Designing a minibinder against a putative pre-16S rRNA nuclease

The target was a putative pre-16S rRNA nuclease from Actinomycetes.

Target sequence: MERGKRIAFDYGDVRIGVAVSDQEAILAAPLTTLKNEVVTLQRELSELFYDIAPIHVYIGLPTHLSGAAGASSDKAKLFGEMIRDNFGFKVFLIDERFSTKSAERQLQSLSKAPSRNRGIIDQFAAANILEFALQIEKGQNKPAGVPL

Starting binder sequence: SDDDVTDAELDAFVARLRRELRALRREPDEEGYRRFNEQALRMADEASPAEFEIVAEVMQKGKDIVLGLDDPSEEEIDRFLEELLRRARRRRR

Predicted complex (target, then binder):
């Protein structure tokens, strides 16, 4: 795969988790959490993308175990389309149902320690999306998910 | 390659990671983890292969600290990093 950083977003109505990769697309790490607020979100995304110009942007789709899409999936798609249209990056949708056992253990640890704040939880969710996407890139030599 | 990194460069790299792990240990919250990962990723982007392996292990340790899966003392951090450094030096020989 092409060298360059990848970014993943865990879209939520209130908060959006952000994770980023290294240049070789081997490591995925949580980076920050954004408020999903009209006044500030565009500015924060502009600052983020000025610092990190990703070659792939991944958006996690919140889906039910049955695979049914809902209002949250529609909003995540609109968020991804806004990024593609306003910033010009390649955007891909990732089905979140394919989490790993490592991701499950992380979420279990966070729920046992609720004093760890909501921002950390959102960041790990984004990192798990990115880790999954990077594994697919490596295995298939093409971007993960469904392009927008 | 591993052949291009010196012992002095490895020592300096590990010293930076020691400082970052100690800082995260003191502030294992959202802001502390954000700063830790920003520094670790910057270091990873500049790293030789031996240094990259070290920073990857350190990032996993930082994750464990933030998740509450590990609560190392400063001495335990030092021992962890010395082992990584020892492994990196062996691989260059």
């Amino acid at each position: 795969m092409e060298r360059g950083k990848r970014i993943a977003f865990d879209y939520g109505d209130v908060r959006i988790g952000v994770a980023v990769s290294d240049q070789e697309a081997i490591l995925a790490a949580p980076l920050t959490t954004l408020k999903n607020e009209v006044v500030t979100l565009q500015r924060e995304l502009s600052e983020l993308f000025y610092d990190i110009a990703p070659i792939h942007v991944y958006i996690g789709l919140p889906t039910h175990l049955s695979g049914a899409a809902g209002a949250s999936s529609d909003k995540a798609k609109l968020f991804g389309e806004m990024i593609r249209d306003n910033f010009g990056f390649k955007v891909f949708l990732i089905d979140e149902r394919f989490s790993t056992k490592s991701a499950e253990r992380q979420l279990q640890s966070l729920s046992k320690a609720p004093s760890r704040n909501r921002g950390i939880i959102d960041q790990f969710a984004a990192a798990n999306i990115l880790e999954f996407a990077l594994q697919i890139e490596k295995g298939q030599n093409k971007p993960a998910g469904v392009p927008l | 390659s591993d052949d291009d990194v010196t012992d002095a460069e490895l020592d300096a790299f590990v010293a930076r990671l020691r400082r970052e792990l100690r800082a995260l240990r003191r502030e294992p919250d959202e802001e502390g983890y954000r700063r830790f990962n920003e520094q670790a990723l910057r270091m990873a982007d500049e790293a030789s292969p031996a240094e990259f392996e070290i920073v990857a292990e350190v990032m996993q340790k930082g994750k464990d600290i933030v998740l509450g899966l590990d609560d190392p003392s400063e001495e335990e951090i030092d021992r962890f990093l010395e082992e990584l450094l020892r492994r990196a030096r062996r691989r260059r020989r």

All structures and effects on binding described here were computed predictions, not laboratory measurements.

Trial 1. Two replacements in helix 3 of the binder, K to T at position 63 and L to Y at position 67, were together predicted to diminish binding. The shorter threonine lost the lysine's packing against target F124, while the tyrosine traded target Q106 for I120. Binder Y33 and V66 also left F124, so poorer coverage of that ring may have outweighed new contacts elsewhere. The starting design remained the reference, the best design so far.

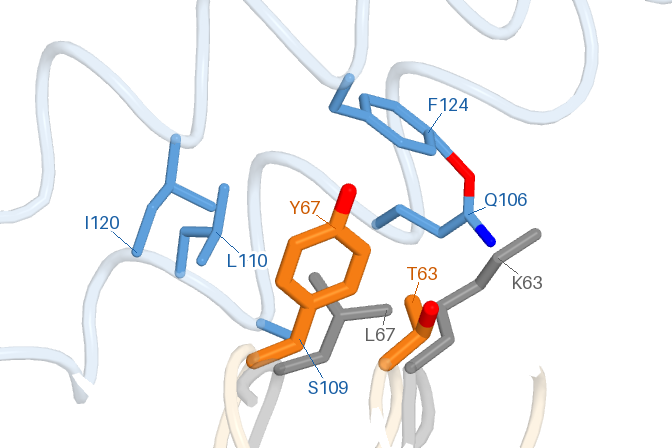
K to T at position 63 and L to Y at position 67, with old side chains in gray, new ones in orange and target residues, including Q106, L110 and F124, in blue. In every panel, a dashed line is a polar contact in that particular model; some don't hold up in repeat predictions, and the text doesn't count them.

Trial 2. Changing L to Q at position 69, in a binder loop, left predicted binding about the same. The leucine had rested against target S109, and the glutamine hydrogen-bonded to it instead, apparently an even exchange. The replacement was not kept.

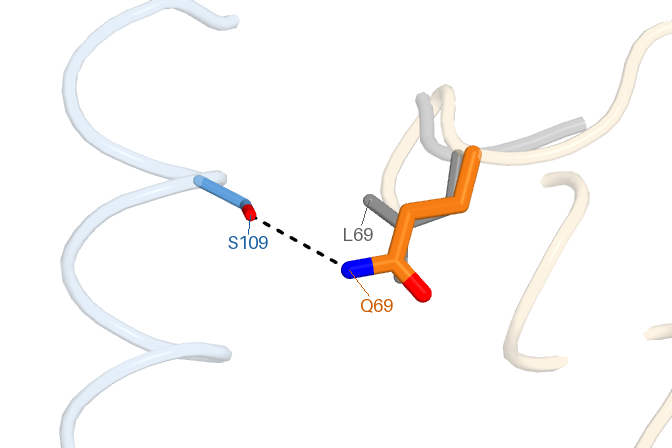
L to Q at position 69, beside target S109.

Trial 3. The replacement of A to H at position 56, in helix 3, was predicted to diminish binding and was dropped. Both side chains touched target L27, so the larger, more polar ring gained no new partner and may have suited that hydrophobic neighbor less well.

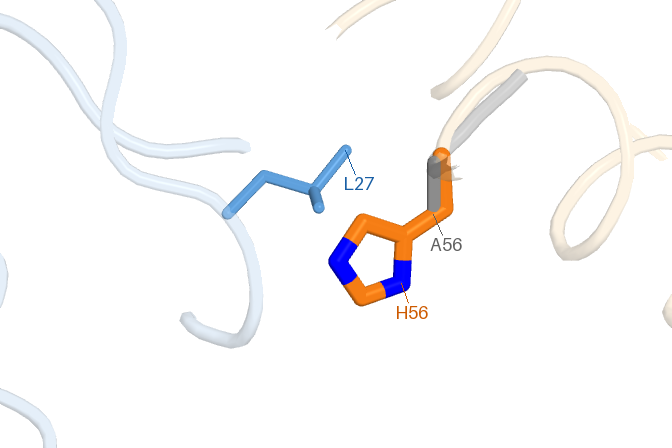
A to H at position 56, with target L27.

Trial 4. With R to H at position 34, in helix 2, predicted binding diminished. The arginine had only grazed target L31 and T32, whereas the histidine settled against L31. These contacts did not explain the loss, and the reference kept its arginine.

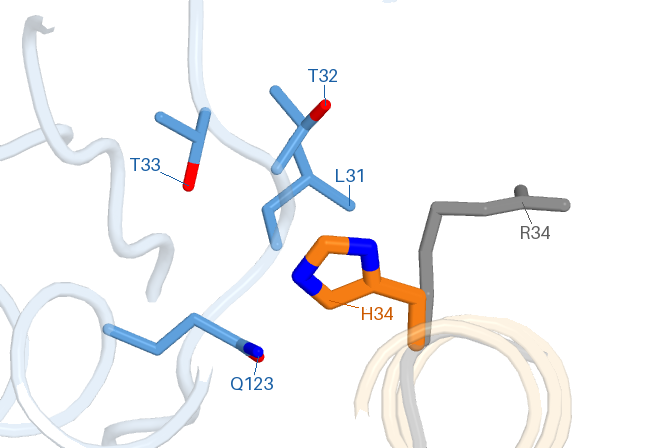
R to H at position 34, near target L31, T32, T33 and Q123.

Trial 5. Back in helix 3, A to L at position 56 was predicted to diminish binding. The leucine still met target L27, and binder M59 joined it there. Since both a polar and a hydrophobic replacement fared worse, size was the likelier problem at this position. Alanine stayed.

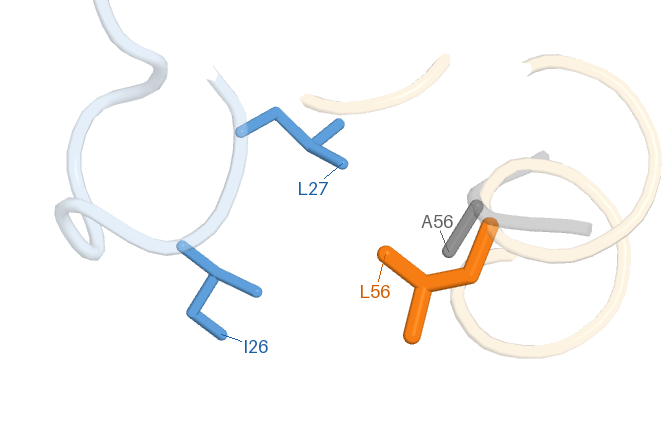
A to L at position 56, with target I26 and L27.

Trial 6. Changing F to A at position 52, in helix 3, diminished predicted binding. The ring had covered target loop residues D22, I26 and L27, while alanine scarcely reached the latter two. New packing by binder L41, V55 and M59 apparently could not make up for the missing hydrophobic surface, and the reference was unchanged.

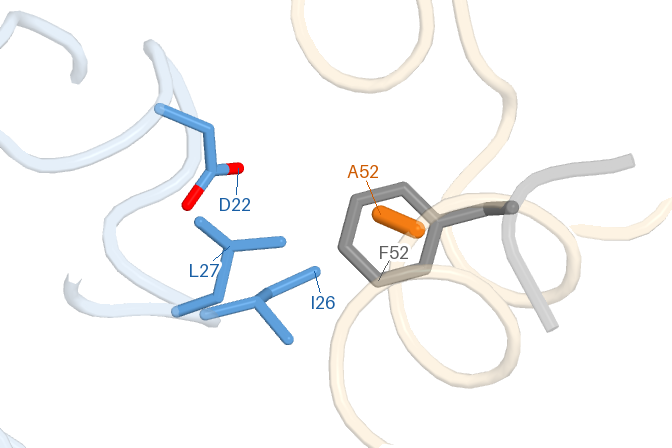
F to A at position 52, facing target D22, I26 and L27.

Trial 7. In helix 2, Y to L at position 33 was predicted to boost binding. Leucine preserved the packing against target P30 and F124, and binder E30 gained a hydrogen bond to target T33. A smaller side chain without a hydroxyl may have fitted this nonpolar patch more comfortably. This design became the reference.

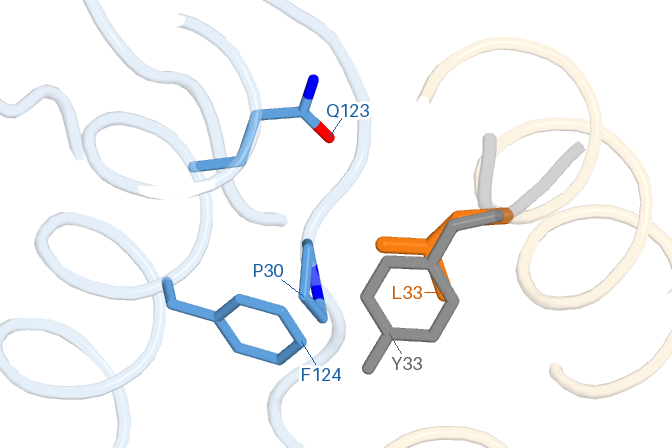
Y to L at position 33, among target P30, Q123 and F124.

Trial 8. Combining A to L at position 44, in helix 2, with L to I at position 67, in helix 3, was predicted to diminish binding greatly. Binder L44 reached target D22 and L27, but I67 lost target Q106. Along helix 2, binder L33, N37 and L41 lost their packing with target P30, A29 and D22, respectively. Added bulk may have displaced that helix, although neither replacement was tested alone. Both were discarded.

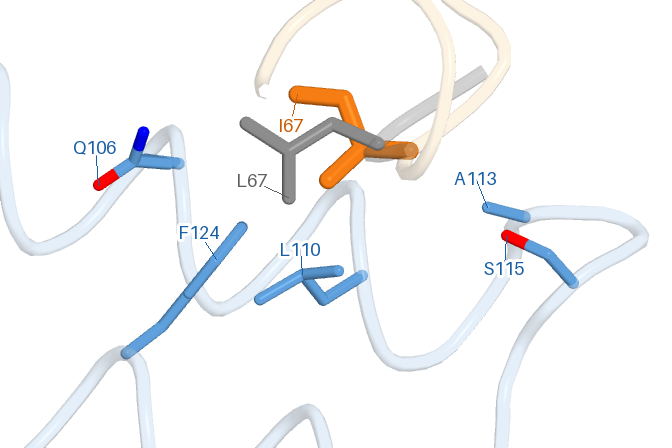
L to I at position 67, with target residues including Q106, L110 and F124.

Trial 9. Predicted binding diminished sharply with D to S at position 45, in helix 2. The aspartate had formed a salt bridge with target K5 and a hydrogen bond to the backbone of target Q23, despite the like charge of target D22 nearby. The variant could not be placed reliably on the target, so its contacts were unknown. Serine, shorter and uncharged, plausibly removed an anchor. Aspartate was retained.

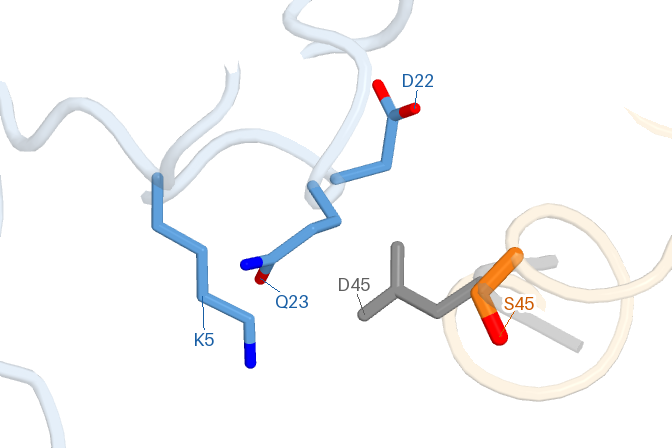
D to S at position 45, with target K5, D22 and Q23.

Trial 10. The helix 3 pair of K to R at position 63 and V to M at position 66 was predicted to boost binding. Arginine still lay against target F124, and its guanidinium group added hydrogen bonds to target Q106 and N128. Methionine, longer and more flexible than valine, kept the same target partners, I120 and F124. The new polar contacts offered a likely explanation, but the credit could not be divided. Both replacements joined L33 in the reference.

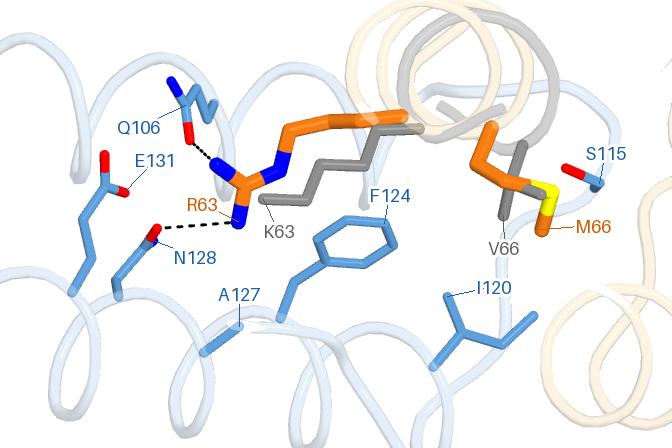
K to R at position 63 and V to M at position 66, with target residues including Q106, I120, F124 and N128.

Trial 11. Together, P to N at position 28, in a loop, and M to F at position 66, in helix 3, diminished predicted binding. The proline's backbone had hydrogen-bonded to target S115, whereas the asparagine found no lasting partner. Phenylalanine stayed on target I120 and F124, but binder E30, L33 and M59 lost contact with target T33, P30 and A29, respectively. Either replacement could have contributed, and neither was kept.

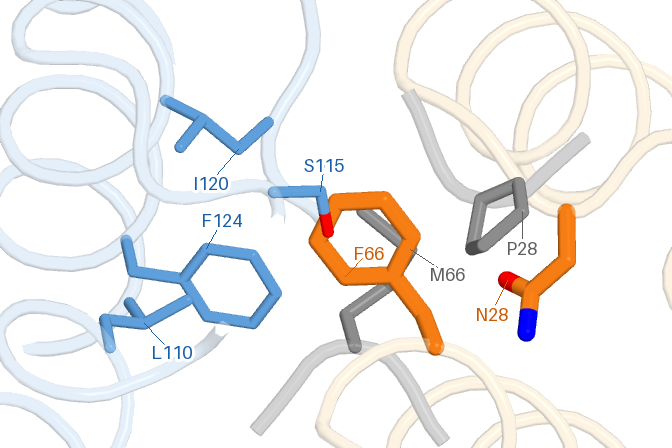
P to N at position 28 and M to F at position 66, near target L110, S115, I120 and F124.

Trial 12. Tried on the current reference, F to A at position 52 was predicted to diminish binding severely. Alanine held on to target I26 but not D22 or L27, and the distant binder residues E30 and L33 also lost contacts. This suggested that the ring helped seat the whole binder, and it stayed in place.

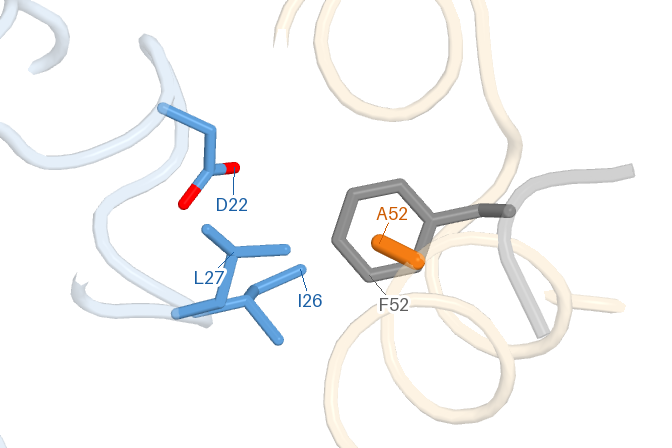
F to A at position 52, alongside target D22, I26 and L27.

Trial 13. On its own, M to F at position 66 greatly diminished predicted binding. The ring met target I120 and F124 as methionine had, yet the losses at binder E30, L33 and M59 seen in trial 11 recurred. A rigid ring probably shifted the binder where a flexible chain could adapt. The replacement at position 28 was thus not needed for those losses, and methionine remained.

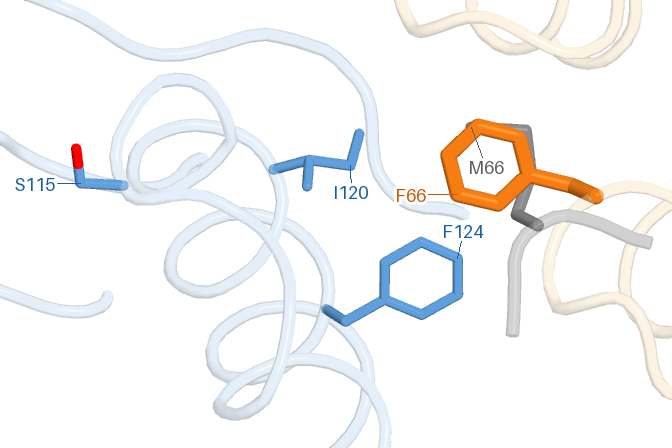
M to F at position 66, with target S115, I120 and F124.

Trial 14. The loop replacement D to M at position 29 was predicted to diminish binding and was set aside. Aspartate had brushed target I120, and methionine made only glancing contact with target R116, N117 and I120, while binder L33 lost target P30. The added hydrophobic surface seemingly found nowhere to bury itself.

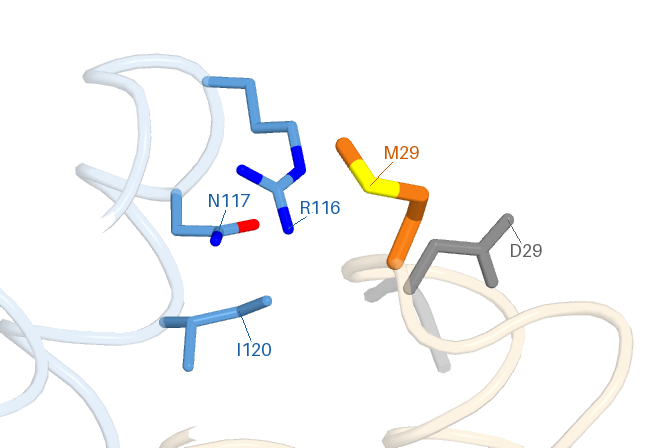
D to M at position 29, near target R116, N117 and I120.

Trial 15. A boost in predicted binding followed N to S at position 37, in helix 2. Serine kept the hydrogen bond to the backbone of target P30 but gave up packing on target A29, and binder M59 gained target L27. The smaller polar group may have let the helix sit more snugly against the target strand, even though binder E30 and L67 lost hydrogen bonds. S37 was carried into the reference.

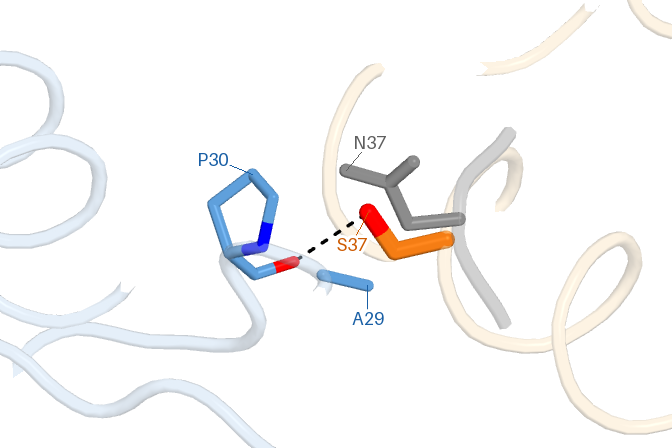
N to S at position 37, beside target A29 and P30.

Trial 16. Two helix 2 replacements, L to F at position 33 and E to L at position 38, were predicted to diminish binding markedly. Binder F33 kept target P30 and F124 but lost I120, while L38 leaned on target L31 as glutamate had. A poorer fit for aromatic rings at position 33 would agree with trial 7, though this pair could not establish it. The reference stood.

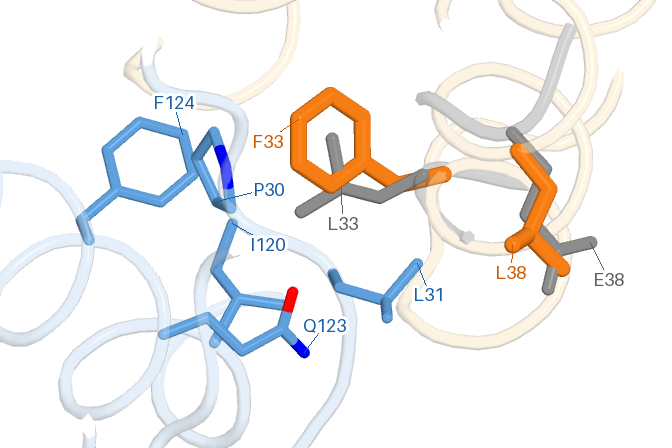
L to F at position 33 and E to L at position 38, with target residues including P30, L31, I120 and F124.

Trial 17. Predicted binding was essentially unchanged by E to F at position 38. The ring did not maintain the glutamate's contact with target L31, while binder E30 picked up target G119. The L31 contact therefore appeared dispensable, but with no clear gain, glutamate stayed.

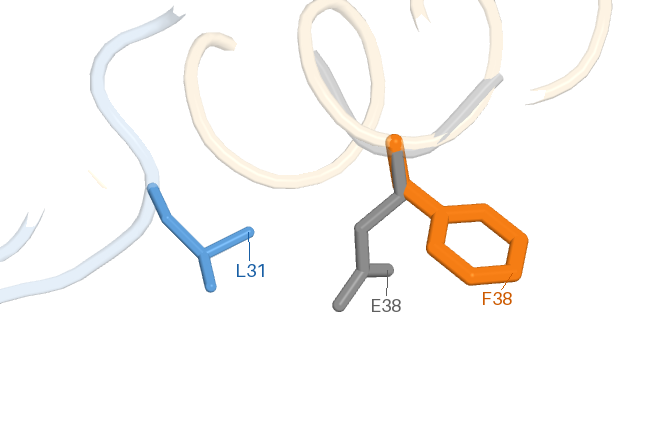
E to F at position 38, with target L31.

Trial 18. Pairing D to Y at position 45, in helix 2, with V to I at position 55, in helix 3, was predicted to diminish binding greatly. The aspartate had hydrogen-bonded to the backbone of target Q23, and the valine had only skimmed target L27. No dependable binding arrangement emerged for the variant, which was discarded. The resemblance to trial 9 pointed toward the loss of aspartate, without excluding a role for isoleucine.

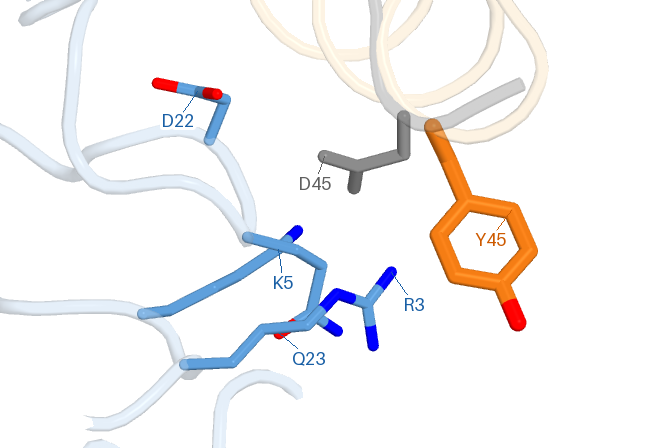
D to Y at position 45, with the variant laid onto the earlier design's pose near target R3, K5, D22 and Q23.

The best design overall came from trial 15. It carried Y to L at position 33, N to S at position 37, K to R at position 63 and V to M at position 66. Its interface was modelled with confidence, and it was predicted to bind far better than the start.

Final binder sequence: SDDDVTDAELDAFVARLRRELRALRREPDEEGLRRFSEQALRMADEASPAEFEIVAEVMQKGRDIMLGLDDPSEEEIDRFLEELLRRARRRRR

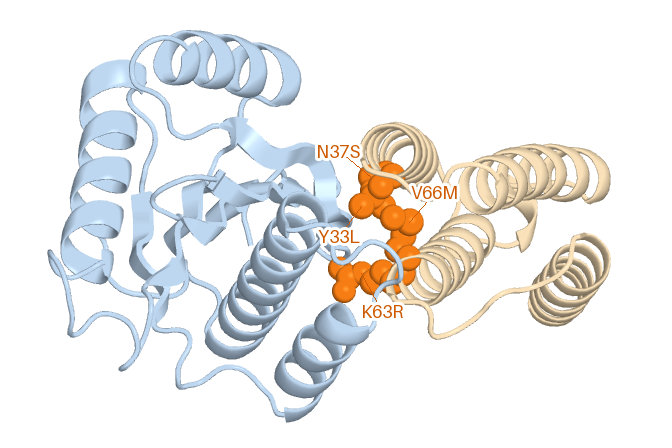
The final complex, with the target in pale blue, the binder in pale orange and the side chains that differ from the start as orange spheres.

For this target, the predictions favored a binder whose helices 2 and 3 spanned three neighboring surfaces. At the target loop from D22 to L27, they called for an aspartate at binder position 45, bonded to the target backbone, and a large hydrophobic ring at position 52. Along the target strand around A29 and P30, they preferred a small hydrogen-bonding serine at binder position 37, with binder L41 and M59 supplying packing whose importance went untested. Around target I120 and F124, they favored leucine at binder position 33 and the combination of arginine at 63, reaching target Q106, with flexible methionine at 66. Binder L67 covered target L110, though it was only ever changed alongside another residue.

The predictions argued against removing binder D45 or F52, enlarging A56, or placing aromatic rings at positions 33 and 66, and also against methionine at 29 and histidine at 34. Positions 38 and 69 each tolerated a change without benefit. Overall, they favored side chains sized to their place, since a larger residue often kept its own partners while contacts elsewhere in the interface were lost.